# Tuning a minibinder against a SocA-like Panacea domain protein

The target is an antitoxin SocA-like Panacea domain-containing protein from Alphaproteobacteria.

Target sequence: MTYVPNIPDWFLTRKAAQVTAFFALKSGGEINILKATKLIYLADRLSLERRDFPITNDTYVSMKFGPVNSYTYSYMNGAAPTRQEDWLEFISPRRHENLMLSQQIEIGDLDELSRGDIKLLEETWGKFKDIDRFALADWTHEFCPEWKDPAGSSIPIELARIFQVLEKNDPVDLAEDLQTERRMIAAFRAA

Starting minibinder sequence: SEAAELVRKYIRQLRKRLPDADKDDGEFFYPQIRLLAEYIKDDPELMKELKEFVDPIVEKYANMN

Structure prediction before any mutation:
Amino acid sequence: MTYVPNIPDWFLTRKAAQVTAFFALKSGGEINILKATKLIYLADRLSLERRDFPITNDTYVSMKFGPVNSYTYSYMNGAAPTRQEDWLEFISPRRHENLMLSQQIEIGDLDELSRGDIKLLEETWGKFKDIDRFALADWTHEFCPEWKDPAGSSIPIELARIFQVLEKNDPVDLAEDLQTERRMIAAFRAA
Amino acid sequence: SEAAELVRKYIRQLRKRLPDADKDDGEFFYPQIRLLAEYIKDDPELMKELKEFVDPIVEKYANMN
Repeated sequence: MTYVPNIPDWFLTRKAAQVTAFFALKSGGEINILKATKLIYLADRLSLERRDFPITNDTYVSMKFGPVNSYTYSYMNGAAPTRQEDWLEFISPRRHENLMLSQQIEIGDLDELSRGDIKLLEETWGKFKDIDRFALADWTHEFCPEWKDPAGSSIPIELARIFQVLEKNDPVDLAEDLQTERRMIAAFRAA
Repeated sequence: SEAAELVRKYIRQLRKRLPDADKDDGEFFYPQIRLLAEYIKDDPELMKELKEFVDPIVEKYANMN
């Protein structure tokens, strides 16, 4: 039996593609998929720390090589069954271990990304750009306590757990605000 | 109605996310606002409420150049 992951109606695919494109642009138009997954997670984590909401509106899982934005990763692997055109506008189908821009763009063309998003993406790139992809995965094992070794599978990382690790005052309430937003986006698209 | 209350709740949630006027993440570019505008495009009272929320943000962003 073939399992294909569903992409929820609330997931903002075009924005996730543009976050991925940002890092591909910074890498000269092409980026290793493992490195991209770590950078995107770390950028969302920084946004949760600074702003109490993420850049992508993804869910997170612990995998062998560190935390992963689960729906973005499905698009990276060509496994997402819906809204592929929004992803392919910015990211070509995966080739081996690399993701490539599907068109010639500049950062200013990434119209789903706010100035605040861009600042956090730039900060994340600046901090981690020179770290090898496997060393970056190891970094997330050591410095992201929300990650748990999944023992050959994947384990959800709860938003409240991330906020708790980041020492936010009201981690459960913050996570509920984000869950409420997901429900609202889904309701708007179902209408 | 339930739809109107959902929209007003969402606008309140978005207001809580907008930082002080001097922060860059006060920008208007949330895809969520675009989805909301499409959802309520035929409701002039709710569009007025959304516009009252959005217009100060857009004006501030335009003045930042």

The structures and binding outcomes here are all computed predictions, not measurements.

1. Say we engineer Y39F+M64E into the starting binder, our first parent. Is the prediction a gain, a loss or no real change in binding? A loss. Tyr39, in the binder's second helix, gives up its hydroxyl, while Met64, in the third, trades a hydrophobic side chain for an acidic one. Neither design can be placed reliably on the target, so contacts cannot explain the drop. The parent stays.

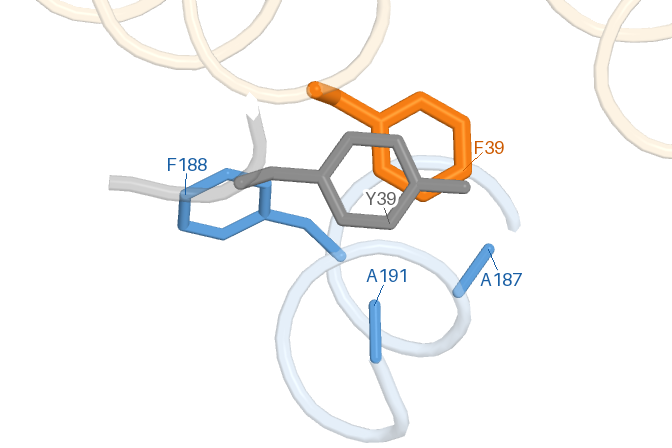
Y39F near target Ala187, Phe188 and Ala191, with the old side chain in gray, the new one in orange and target residues in blue. Dashes in these pictures mark polar contacts in a single prediction; the description keeps to bonds found in a majority of the models.

2. What's the binding verdict on R17S? Unfavorable: predicted binding is weaker. The long, positively charged Arg17 in the binder's first helix becomes a small, polar serine. The binding geometry is uncertain before and after, so we learn only that this way of removing bulk and charge does not help. The parent keeps its arginine.

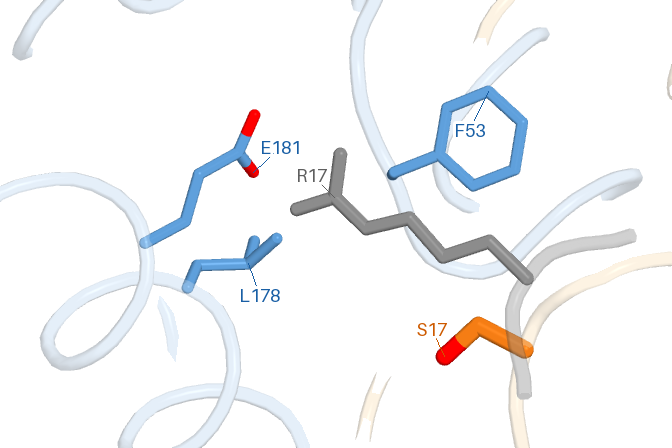
R17S beside target Phe53, Leu178 and Glu181.

3. How is Y10I+E27K expected to bind relative to the parent? Likely less well. The binder's first helix exchanges an aromatic ring for a branched aliphatic side chain, and its second helix has a negative charge reversed. Without a dependable pose for either design, neither mutation can be tied to a contact. Both are dropped.

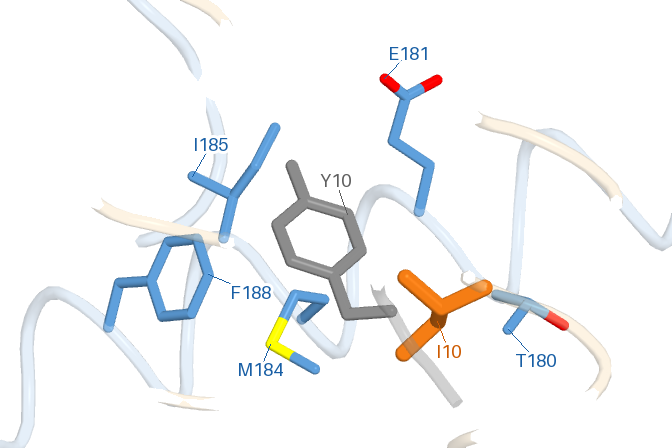
Y10I with target Thr180, Glu181, Met184, Ile185 and Phe188.

4. Suppose someone swaps in K16H+N65Q. Would that be an upgrade for binding? No, a predicted downgrade. Binder Lys16, in the first helix, becomes a shorter, mostly neutral histidine, and the terminal Asn65 grows by a methylene group. Neither complex is well defined, which leaves the cause open. The parent is unchanged.

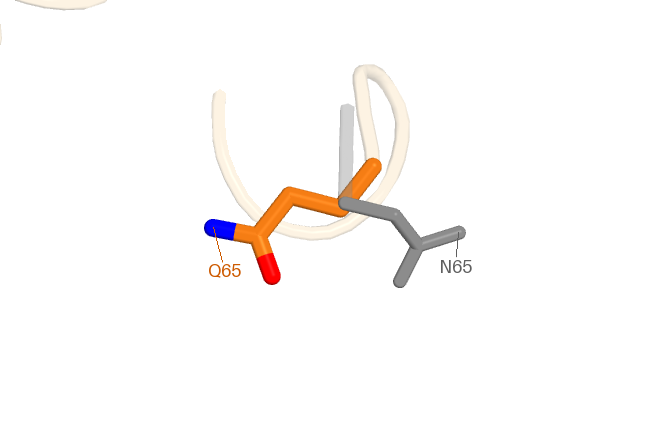
N65Q, with the old binder laid onto the new pose and no target residue close enough to draw.

5. If we build L36A into the binder, does predicted binding rise, fall or hold steady? It falls. Alanine removes most of a hydrophobic side chain from the second helix. That could cost packing within the binder or against the target, but neither design docks convincingly enough to tell. Leu36 stays.

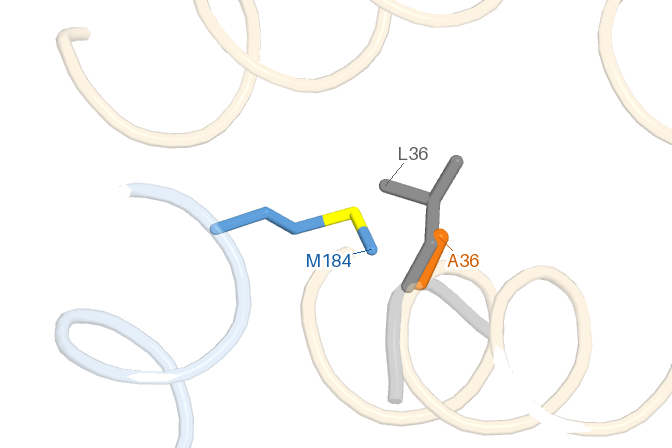
L36A near target Met184, with the old binder laid onto the new pose.

6. What's the verdict on Q13N+N65S? Unfavorable, with weaker binding expected. Both mutations shorten a polar side chain, one in the binder's first helix and one at its tail. There is still no trustworthy interface to interpret, and the starting design remains the parent.

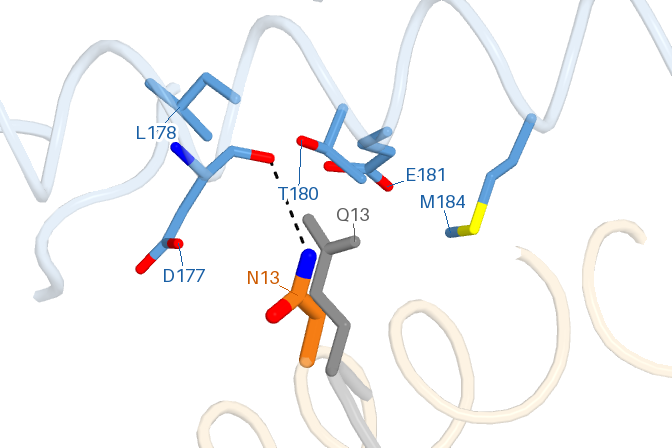
Q13N with target Asp177, Leu178, Thr180, Glu181 and Met184.

7. What binding outcome should we expect from R17W, relative to the parent? Likely an improvement. The binder now takes a well-defined pose, with Trp17 resting against target Phe53, Asp177, Leu178 and Glu181. The broad indole ring plausibly anchors it by spanning a target loop and helix, covering hydrophobic surface that neither arginine nor serine suits as well. This variant becomes the parent.

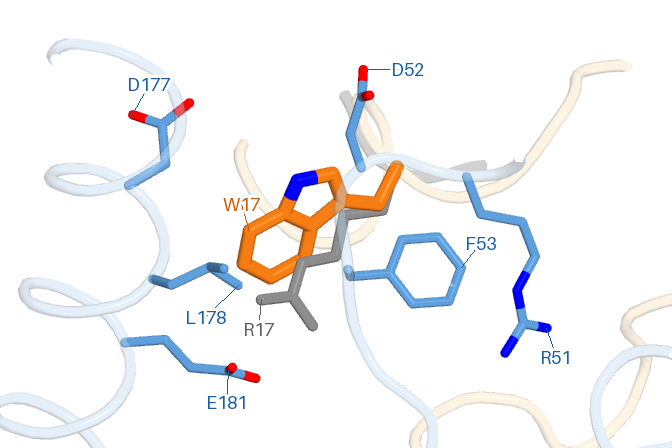
R17W among target Arg51, Asp52, Phe53, Asp177, Leu178 and Glu181.

8. Would swapping in P31Y be an upgrade? No, it is a large predicted downgrade. In the parent, Pro31 of the binder's second helix touches target Leu12 and Glu112. With tyrosine there, the binder no longer has a reliable placement at all. A bulky, rigid ring may fit this spot poorly, though there are no new contacts to confirm it. The mutation is discarded.

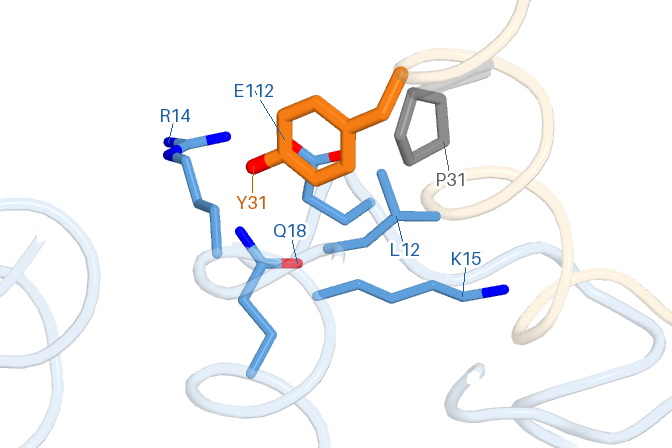
P31Y laid onto the parent's pose, near target Leu12, Arg14, Lys15, Gln18 and Glu112.

9. Say we introduce Q13V. Gain, loss or no real change? A large gain in predicted binding. Gln13, in the binder's first helix, lies against target Asp177; valine keeps that contact and adds Thr180. The pose shifts too. Binder Leu6 moves from target Phe188 to Arg183, and binder Val7 meets target Met184. Binder Lys9 leaves Met184 and sits near the like-charged Arg183, while binder Gln32 loses its hydrogen bond to target Glu181. A compact, nonpolar side chain seems to seat the helix well enough to outweigh those costs. Shortening alone is probably not the reason, since asparagine did not help in an earlier paired variant. Val13 carries forward.

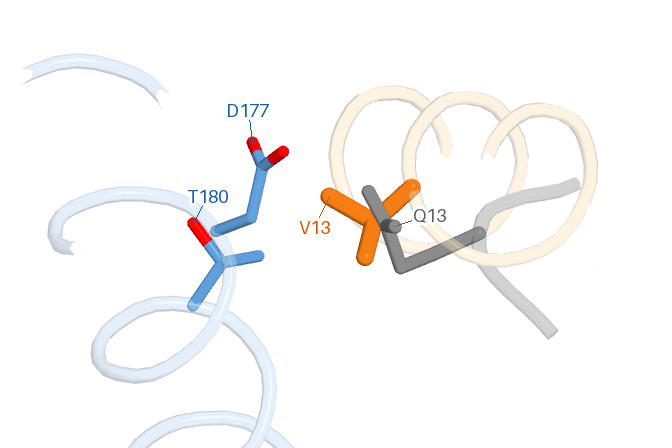
Q13V beside target Asp177 and Thr180.

10. What's the binding verdict on A4Q+D20I? Favorable: modelled binding is stronger. Both positions are in the binder's first helix. Asp20 sits close to target Asp52, another negative charge, whereas Ile20 removes that pairing and leans on target Arg51. Position 4 makes no lasting target contact in either form. Relief of repulsion is the likelier explanation, although the mutations are not tested separately. Binder Tyr10 loses touch with target Phe188, and binder Asp24 with target Arg115. Both mutations join the parent.

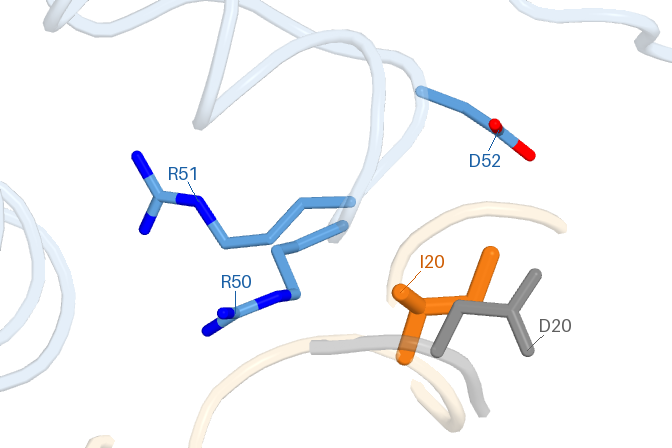
D20I beside target Arg50, Arg51 and Asp52.

11. How is V13I+W17Y expected to compare with the parent? Binding is likely much impaired. Binder Ile13 touches the same target residues as valine, Asp177 and Thr180. Binder Tyr17 keeps target Phe53 and picks up Asp52, but loses tryptophan's contacts with Leu178 and Glu181. Binder Tyr10 also gives up packing against target Thr180 and its hydrogen bond to Glu181, and binder Ile20 parts from target Arg51. New contacts from binder Asp24 to target Arg115 and Gly116, and from binder Asp25 to Arg51, do not compensate. The smaller ring may fail to bridge loop and helix, but V13I could share the blame. Neither is kept.

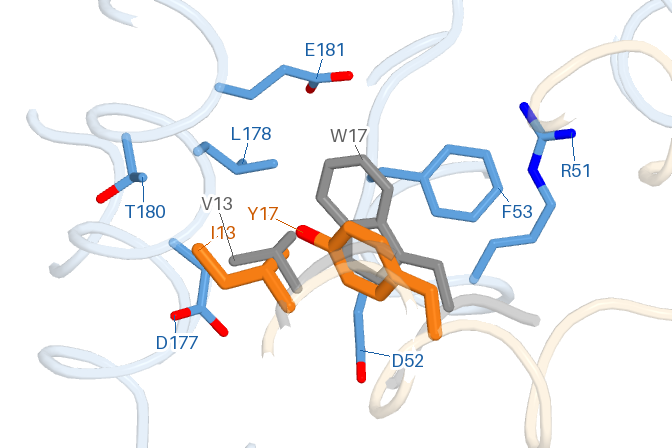
V13I+W17Y with target Arg51, Asp52, Phe53, Asp177, Leu178, Thr180 and Glu181.

12. Suppose we swap in Y10I+I20L. Is that an upgrade? No, a steep downgrade in predicted binding. Binder Ile10 still meets target Thr180, Glu181 and Met184, but cannot make tyrosine's hydrogen bond to Glu181. Binder Leu20 retains target Arg51 and adds Asp52. Along the first helix, Leu6 and Val7 lose target Met184, and Lys9 loses target Thr180. This suggests that the tyrosine helps seat that stretch of helix. Y10I has now appeared in two weaker variants, though never alone, so its role remains an inference. The parent stands.

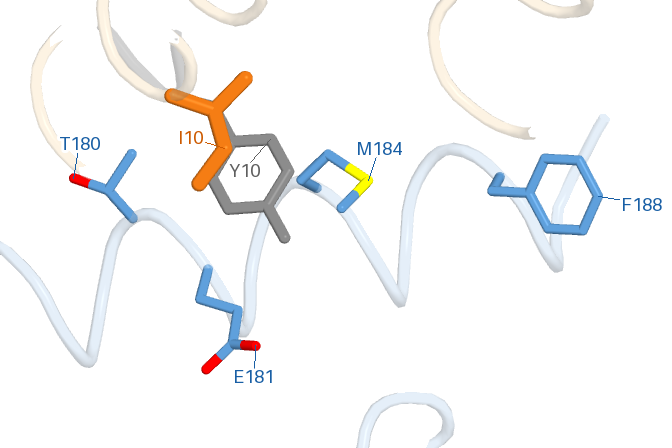
Y10I with target Thr180, Glu181, Met184 and Phe188.

13. Say we engineer in P31K. Does binding gain, lose or stay level? The prediction is a gain. In the current parent, binder Pro31 has no persistent target contact, while lysine reaches target Glu112 and forms a salt bridge. Binder Ile20 also gains target Asp52, and binder Asp24 settles against target Arg115 and makes a backbone-to-backbone hydrogen bond with Gly116. A flexible, positive side chain appears to suit the acidic Glu112 in a way that tyrosine, tried in an earlier parent, does not. Lys31 is kept.

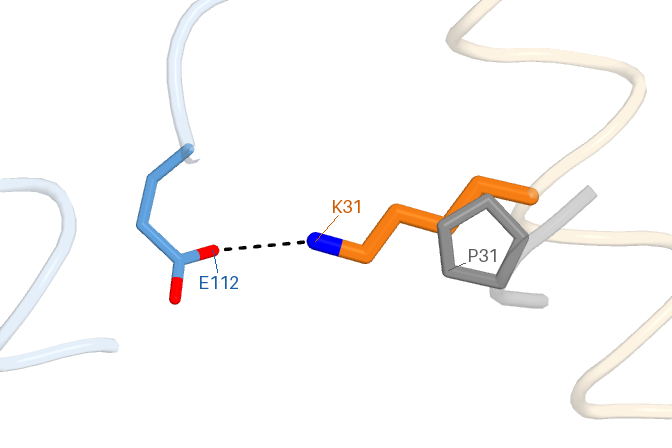
P31K beside target Glu112.

14. What's the verdict on L6Y? Unfavorable: computed binding is weaker. Leu6, early in the binder's first helix, nestles against target Arg183 and Met184. Tyrosine keeps Arg183 but exchanges Met184 for Thr180, and binder Leu36 loses Met184 as well. The larger, more polar ring probably disturbs hydrophobic packing around that methionine. Leu6 stays.

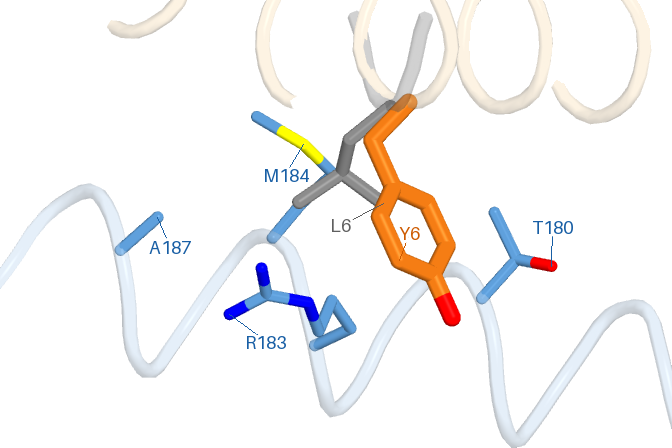
L6Y with target Thr180, Arg183, Met184 and Ala187.

15. What should we expect of P19K+P56E relative to the parent? Binding is likely improved. Neither position, in the binder's first and third helices respectively, holds a steady target contact before or after. Binder Tyr10 even loses its hydrogen bond to target Glu181, and binder Asp22 its packing against target Lys119, so contacts do not explain the gain. Replacing prolines may stabilize the helices, since proline cannot donate a backbone hydrogen bond. Both mutations are retained.

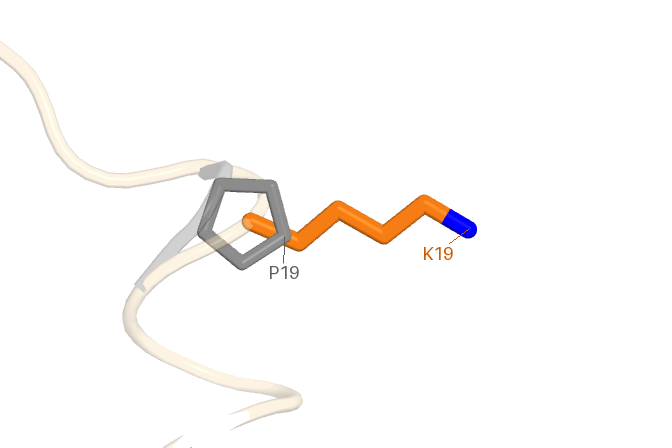
P19K, with no target residue close enough to draw.

The best design overall carries A4Q+Q13V+R17W+P19K+D20I+P31K+P56E. It is predicted to bind far better than the start, and its modelled interface is well defined.

Final sequence: SEAQELVRKYIRVLRKWLKIADKDDGEFFYKQIRLLAEYIKDDPELMKELKEFVDEIVEKYANMN

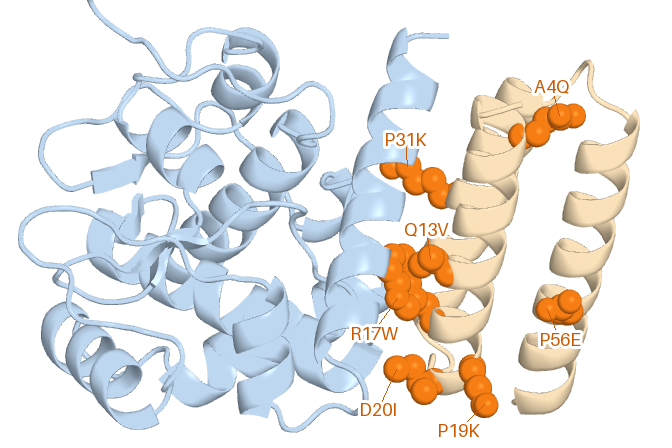
The final complex, with the target in pale blue, the binder in pale orange and side chains that differ from the start as orange spheres.

What does this target want from a binder? The predictions favor a largely nonpolar helical face laid along the target helix from Asp177 to Met184 and reaching over to Arg51, Asp52 and Phe53. On the binder, that means a broad aromatic Trp17 bridging helix and loop, a compact Val13 and an uncharged Ile20. Binder Leu6, Val7 and Tyr10 gather around target Met184, and the hydrogen bond from Tyr10 appears dispensable. From the binder's second helix, Phe28 covers target Phe53, while Leu35, Leu36 and Tyr39 cover target Phe188.

Around that core, the models favor complementary charges. Binder Lys31 and Lys16 pair with target Glu112 and Asp177, respectively. Binder Asp22 and Asp24 pair with target Lys119, and binder Asp25 and Glu27 with target Arg51 and Arg115. Of these salt bridges, only the one from Lys31 is supported by a mutation made alone.

The predictions argue against tyrosine at binder positions 6 and 31, serine at 17 and trimming Leu36 to alanine. More tentatively, because the evidence comes from paired mutations, they also disfavor tyrosine in place of Trp17, losing the ring at position 10, an acidic residue facing target Asp52, and prolines at helical positions 19 and 56.